# A nanobody against a bacterial tRNA-binding domain

An aspartate on a strand of the target offers a carboxylate for hydrogen bonding, in a site that also holds greasy isoleucine and leucine side chains. The target is a bacterial tRNA-binding domain-containing protein, and the binder is a 114-residue nanobody. All structures and binding outcomes here are computed, and none comes from an assay.

Target sequence: MATITNFKKFDMRVGTIIKVEDFITARNPSYIVYVDFGGDLQMKKSTVQATNYSKEALIGKQIVAVTNLPAKKMNDCISEVFILGVRAKEGGLSLLVPDDNAENGERIF

Starting nanobody: QVQLVETGGGLVQPGGSLRLSCTASGFTGGVKFMTWYRQAPGKQRELVAVIITKGDSTNYTDSVRGRFTISRDNTKNMVYLQMNSLKPEDTAVYYCNVDDSSSWGQGTQVTVSS

Predicted starting complex, target first:
Amino acid sequence: MATITNFKKFDMRVGTIIKVEDFITARNPSYIVYVDFGGDLQMKKSTVQATNYSKEALIGKQIVAVTNLPAKKMNDCISEVFILGVRAKEGGLSLLVPDDNAENGERIF
Amino acid sequence: QVQLVETGGGLVQPGGSLRLSCTASGFTGGVKFMTWYRQAPGKQRELVAVIITKGDSTNYTDSVRGRFTISRDNTKNMVYLQMNSLKPEDTAVYYCNVDDSSSWGQGTQVTVSS
């Protein structure tokens, strides 16, 4: 049984996608996204299987990511945050987003 | 057609200050974020600063944090970069961008030299 103390160990934040690149060496169709979380946090890189979105649809989009997991090497890219989503009905990823606009860098609670 | 015009560069001694300006035009709809990049000779263009237009949230690359300030003028579609305590490693051509556009201006040269 998970506890609220366990939940609070994850630092999940709202960030804004500011750059999207093709992840050419990925095994599955993927992007490399660069996410700004504001404040003192450096902009973070992540890999994401969200090619069902156009790059234009991702630019400026707010997302939710876990920011305090160890960085993971994904072929030629180091993925620094884990972007949250569910399987989309038509394939690919359906991203978790704030229902209404949130301040960049707000922590999930 | 998106057009970007950077101004305010020049030659300055270490420790000096410069204020860069960028005028953005030709875009449709609202701008989501504005950025400054720089490119030193022989290097790739690097992100320096970002401002998110909703809420005016800012962020910086570590090498300029505390020395550079990005700001914008809502009413004129302008973005600024105040650069203080300049160092020789800040020497580069500086570019602004809007919403990660594929359009680029000519940039403005900043040279920090004694």

Numbering runs sequentially along each chain, with no antibody scheme. In the starting model, binder N59 in CDR2 hydrogen-bonds to that aspartate, target D36, while binder F33 in CDR1 rests on target I18, I59 and G60. Replacements always refer to the binder, and each mutant is built on and compared with the running best.

## CDR1 and CDR2 along the target's strands

Once F33M + K54Q is in the sequence, predicted affinity is far lower. Binder F33 lay on target I18, I59 and G60, and binder K54 touched target N101. The mutant trades a rigid ring for a flexible chain and drops a positive charge. It has no reliable placement on the target, so neither change can be singled out.

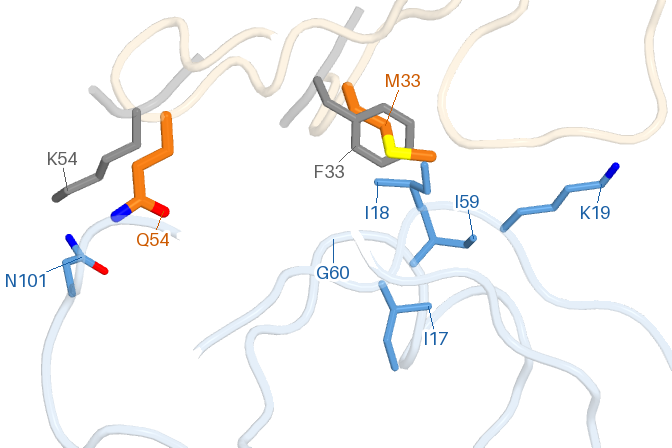
F33M + K54Q near target I18, I59, G60 and N101, with old side chains in gray, new ones in orange and target residues in blue. Here and below, any dashes link polar atoms that lie close in one sampled model; some don't hold up in repeat predictions, and the text doesn't count them.

Note on I52T + S57D + D99S: this weakens modelled affinity, and the binder docks differently. The smaller threonine loses the contact that binder I52 had with target T16. Binder position 57 leaves the edge of target G38 and N104 to form a salt bridge with target K19, while position 99 goes from grazing target I59 to grazing G39 and Q42. The new ion pair apparently does not make up for the rearrangement.

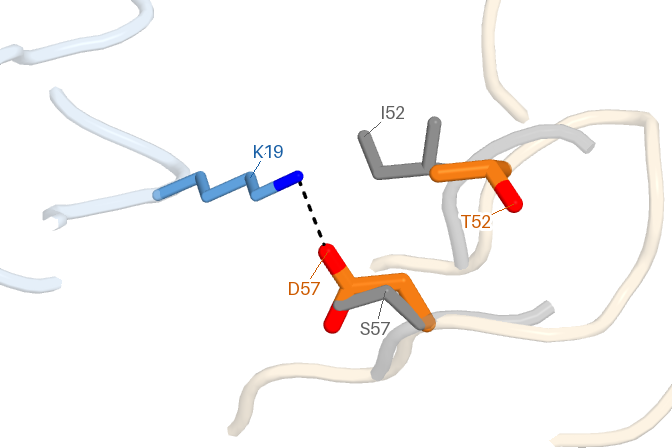
I52T + S57D with target K19, the old binder laid onto the new pose.

Here V50Q + S57Y sharply lowers predicted binding. Binder V50 only brushed target I18 and D36, as binder S57 did target G38 and N104. Both new side chains are larger and may not fit, but the mutant's placement is too uncertain to tell.

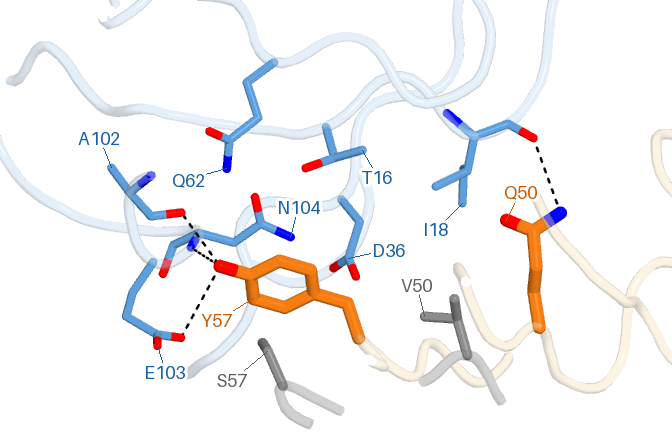
V50Q + S57Y near target I18, D36, E103 and N104.

As for F33Y + I52F + N59R, the binder ends up binding far worse in the model, with no dependable pose. Binder N59 had hydrogen-bonded to target D36 and the backbone of L41. Arginine could in principle pair with D36, but it is much longer, and it arrives with added bulk at both binder 33 and 52.

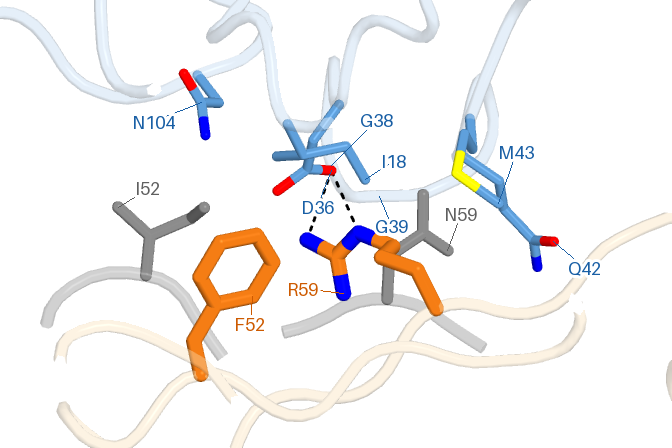
N59R + I52F near target I18, D36, G38 and G39.

Introduced into this binder, K54Y + G55L + T58V is a large setback for predicted binding. The original residues lay against target N101, close to E103, and close to G38 and G39, respectively. No clear complex forms. Greasier side chains may suit these polar loops poorly, and losing glycine could strain CDR2.

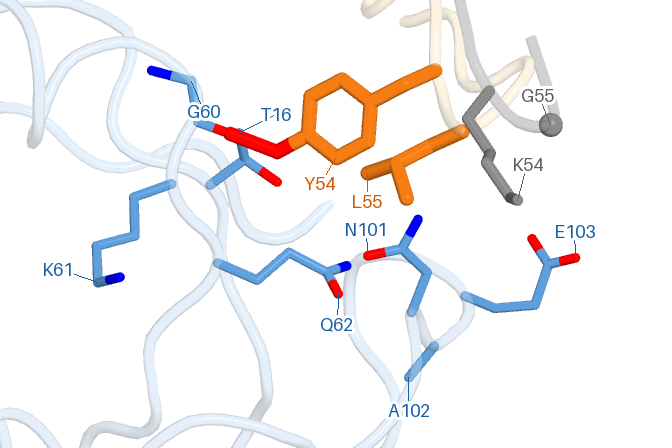
K54Y + G55L near target N101, A102 and E103.

Once K54H + T58Y + N59Q is in place, affinity is expected to be much lower. Glutamine keeps the amide of binder N59 but carries it one carbon farther out, which could spoil the bond to target D36. The pose is unresolved, however, and histidine by target N101 or tyrosine by G38 could equally be responsible.

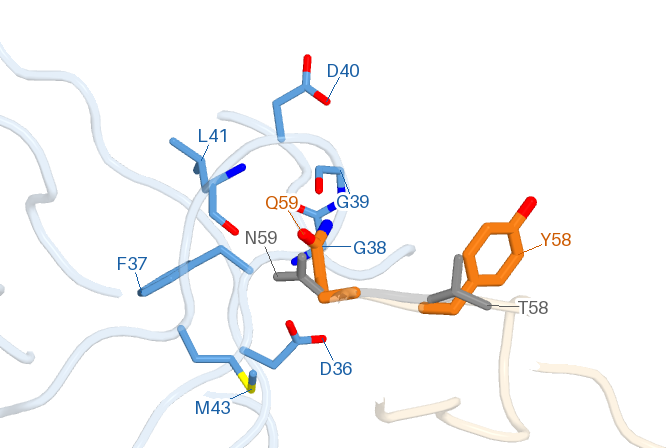
N59Q + T58Y near target D36, G38, G39 and L41, the mutant laid onto the earlier design's pose.

## CDR2, CDR3 and the target's charged residues

Note on F33V + G55R + S57K: this improves predicted affinity. Binder V33 keeps the contacts with target I18 and I59 but gives up G60. Binder R55 reaches target N101, which binder K54 releases, and binder K57 forms a salt bridge with target E103. Positive charge plausibly suits this acidic loop.

The pose also shifts. Binder L47 and V50 settle against target L41, binder N59 loses its bond to that residue's backbone, and binder K32 moves its hydrogen bond from the backbone of target I59 to that of E56. All three replacements enter the running best, with the credit shared.

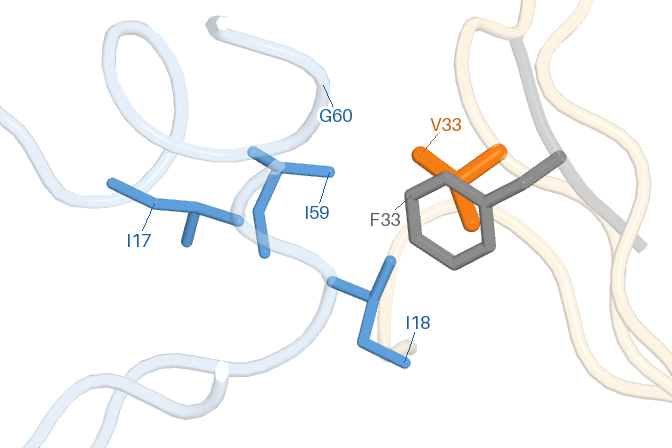
F33V near target I17, I18, I59 and G60.

Here D99N + D100S raises computed binding. Binder N99 lies against target I59, as the aspartate did. Binder D100 had a salt bridge with target K19 and a hydrogen bond to the backbone of V20, whereas serine still touches K19 and bonds to the backbone of I18. Binder K57 exchanges its salt bridge for a bond to the backbone of target A102. Neutral side chains may be easier to bury beside the isoleucines, and both are carried forward.

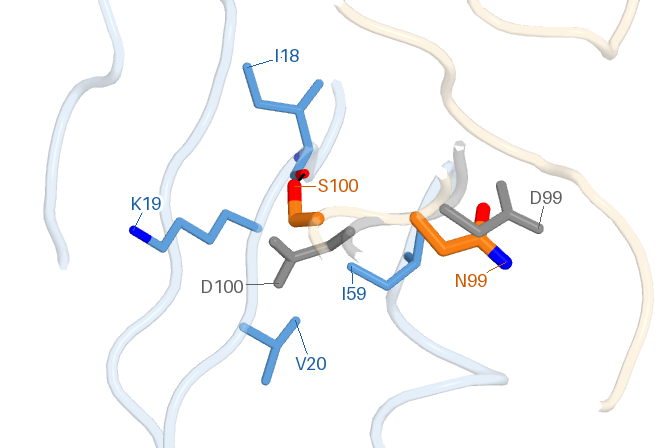
D99N + D100S near target I18, K19, V20 and I59.

As for G30E + I52L + S102D, the binder is predicted to bind about as well as before. Binder L52 touches target T16 just as isoleucine did, position 30 still only skims target E56, and position 102 stays clear of the target. Binder K57 regains its salt bridge with target E103, but binder R55 loses one with target D100 and binder N59 slips off target G38. The running best is unchanged.

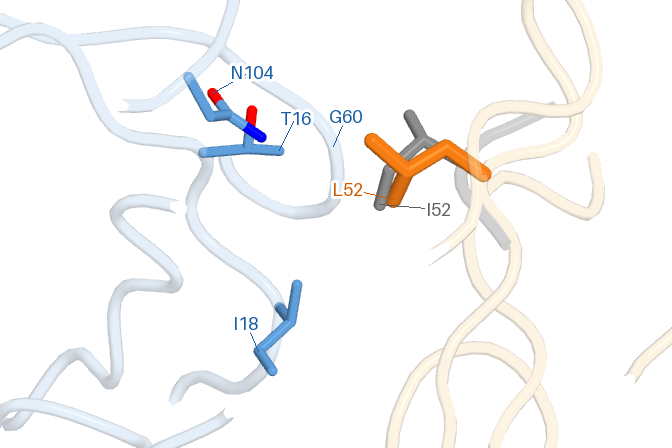
I52L near target T16, I18, G60 and N104.

Introduced together, I52L + N59G + S100Y is a major setback for modelled binding, leaving no trustworthy pose. Glycine removes the amide that bonded to target D36 and the backbone of G39. Tyrosine puts a large ring where serine bonded to the backbone of target I18. Since L52 was tolerated in the previous mutant, the other two are the likelier causes.

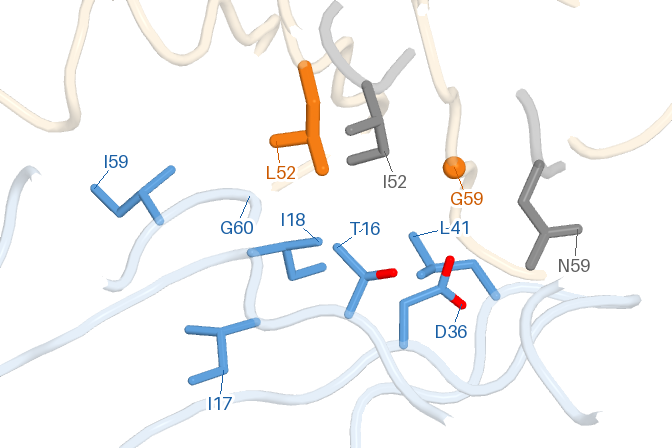
I52L + N59G near target T16, I18, D36 and L41.

Once R55K + N59R + S100Y is in the sequence, computed affinity is far lower. Binder R55 had a salt bridge with target D100 and a hydrogen bond to N101, and lysine keeps the charge with less reach. The other replacements swap small hydrogen-bonding side chains for bulky ones. Without a settled pose, their effects cannot be separated.

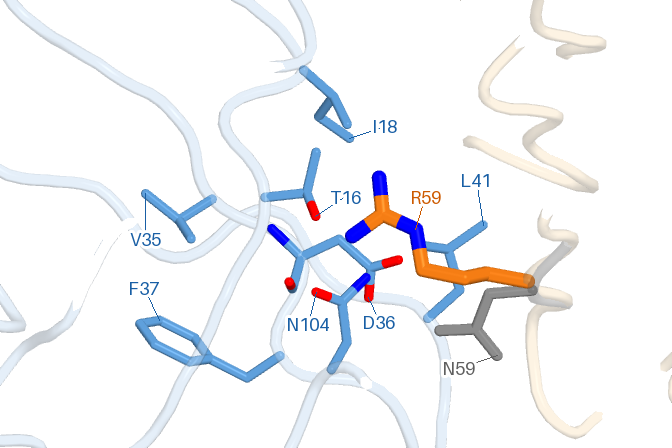
N59R near target I18, D36 and L41, the mutant laid onto the earlier design's pose.

## The surface around target D36, L41 and I59

Note on I52N + N59S + N99Q: this greatly weakens predicted affinity, and no convincing complex emerges. Asparagine removes the hydrophobic surface that met target T16, and glutamine lengthens the residue beside target I59. Serine can hydrogen-bond, but may be too short to span target D36 and G39 as binder N59 did.

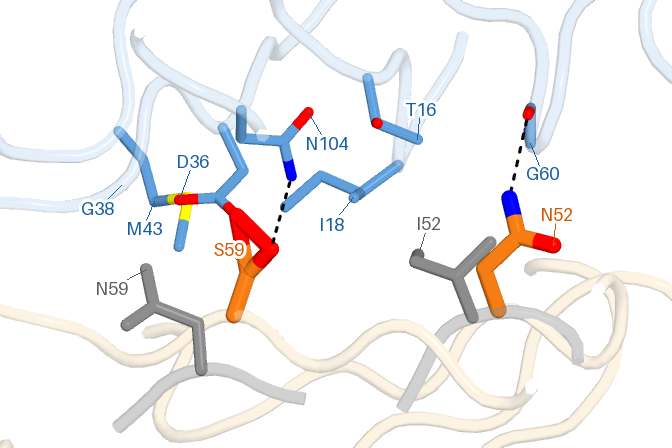
N59S + I52N near target T16, I18, D36 and G38.

Here G30E + I52Y + D56N raises predicted binding. Where binder I52 touched only target T16, tyrosine lies across T16, I18 and D36 and hydrogen-bonds to D36. Binder V33 lets go of target I18, and binder K57 switches from the backbone of target A102 to a salt bridge with E103.

Binder E30 and N56 make no lasting target contact, so the tyrosine is the likeliest source of the gain, though it is never tested alone. All three join the running best.

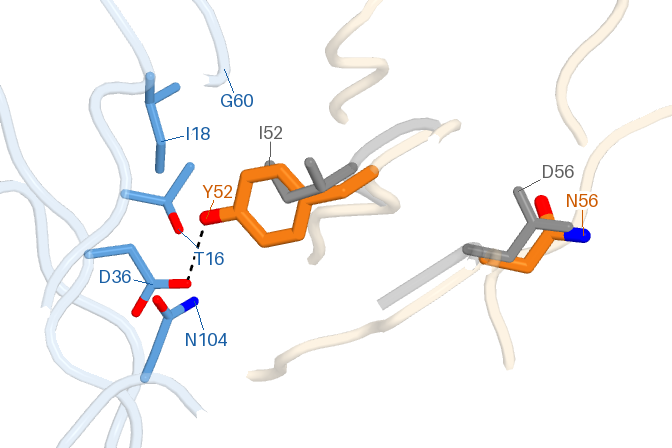
I52Y + D56N near target T16, I18 and D36.

As for V33T + V50I + K57R, the binder ends up with far worse predicted binding. The more polar T33 only grazes target I59, where valine sat against it. Yet binder I50 adds target I18 to its contact with L41, and binder R57 keeps the E103 salt bridge while bonding to the backbone of target A102. Binder T61 trades contact with target L41 for a hydrogen bond to D40. Looser hydrophobic packing may contribute, but these contacts do not explain so large a drop.

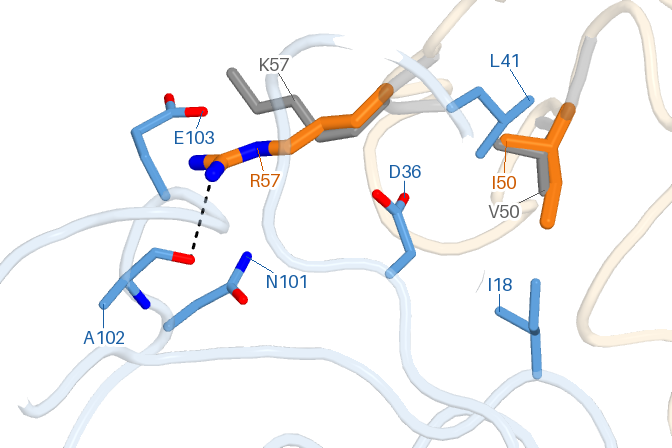
V50I + K57R near target I18, L41, A102 and E103.

Introduced into the running best, V50T + N59P + N99I is a severe setback for computed binding, with the placement left uncertain. Threonine brings a hydroxyl to the greasy target L41, and isoleucine replaces the amide beside target I59. Proline cannot donate the hydrogen bonds of binder N59 and may distort its strand.

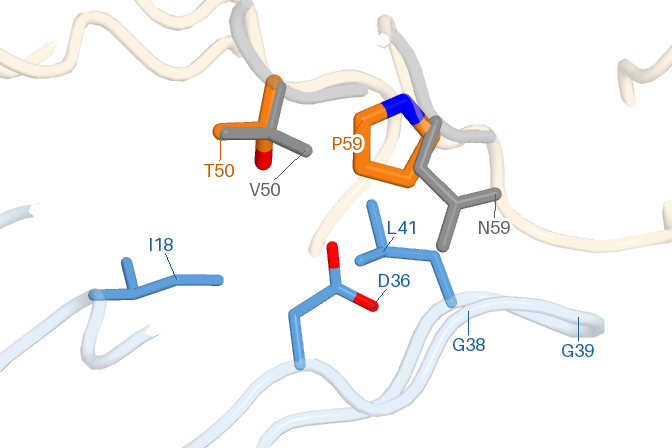
N59P + V50T near target D36, G39 and L41, the mutant laid onto the earlier design's pose.

Once K32L + T35S + N59D is in the sequence, affinity is predicted to be far lower, again without a credible pose. Leucine cannot make the side-chain bond from binder K32 to the backbone of target E56, while binder T35 had only slight contact with target I18. Aspartate matches asparagine in size, but replaces a donor with a negative charge that would probably repel target D36.

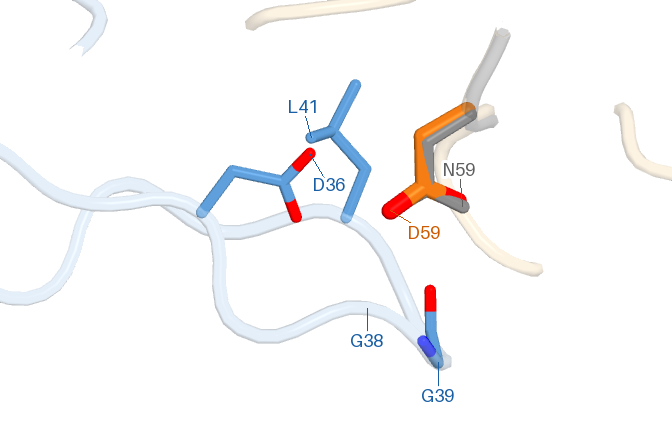
N59D near target D36, G38, G39 and L41, the mutant laid onto the earlier design's pose.

## The whole interface

The best design overall carries G30E + F33V + I52Y + G55R + D56N + S57K + D99N + D100S. Its predicted binding is far better than that of the starting nanobody, and its interface is modelled with confidence.

Final nanobody: QVQLVETGGGLVQPGGSLRLSCTASGFTGEVKVMTWYRQAPGKQRELVAVIYTKRNKTNYTDSVRGRFTISRDNTKNMVYLQMNSLKPEDTAVYYCNVNSSSSWGQGTQVTVSS

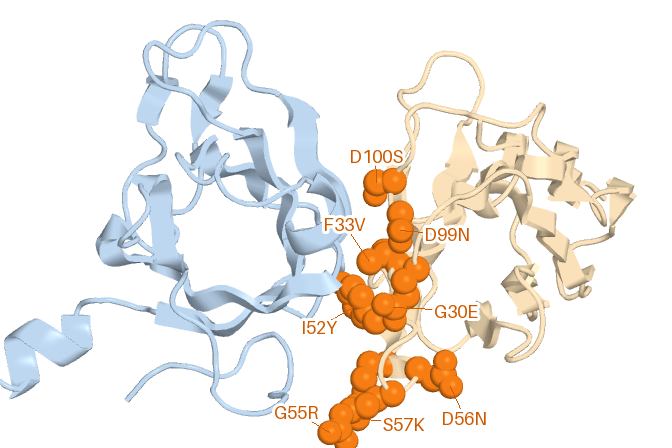
The whole final complex, with the target in pale blue, the binder in pale orange and side chains that differ from the start as orange spheres.

The predictions favor neutral hydrogen-bond donors at target D36: asparagine at binder 59, and tyrosine at binder 52, whose ring also covers target T16 and I18. They favor compact hydrophobic side chains nearby, with binder V33 on target I59 and binder V50 and L47 on target L41. Binder K32 and framework residues Y60 and R65 add hydrogen bonds to the target's backbone.

Along the target's acidic loop, the favored pairing is binder R55 by target N101 and binder K57 by target E103. In CDR3, the models prefer the small, neutral N99 and S100 beside target I59, I18 and K19.

Above all, the predictions argue against replacing binder N59, since every mutant that does so fares far worse. They also discourage polar residues at binder 50, small polar ones at 52 and a bulky ring at 100. Each of these cautions is an inference from replacements made in combination. Finally, an added salt bridge or extra contact does not by itself ensure better predicted binding to this target.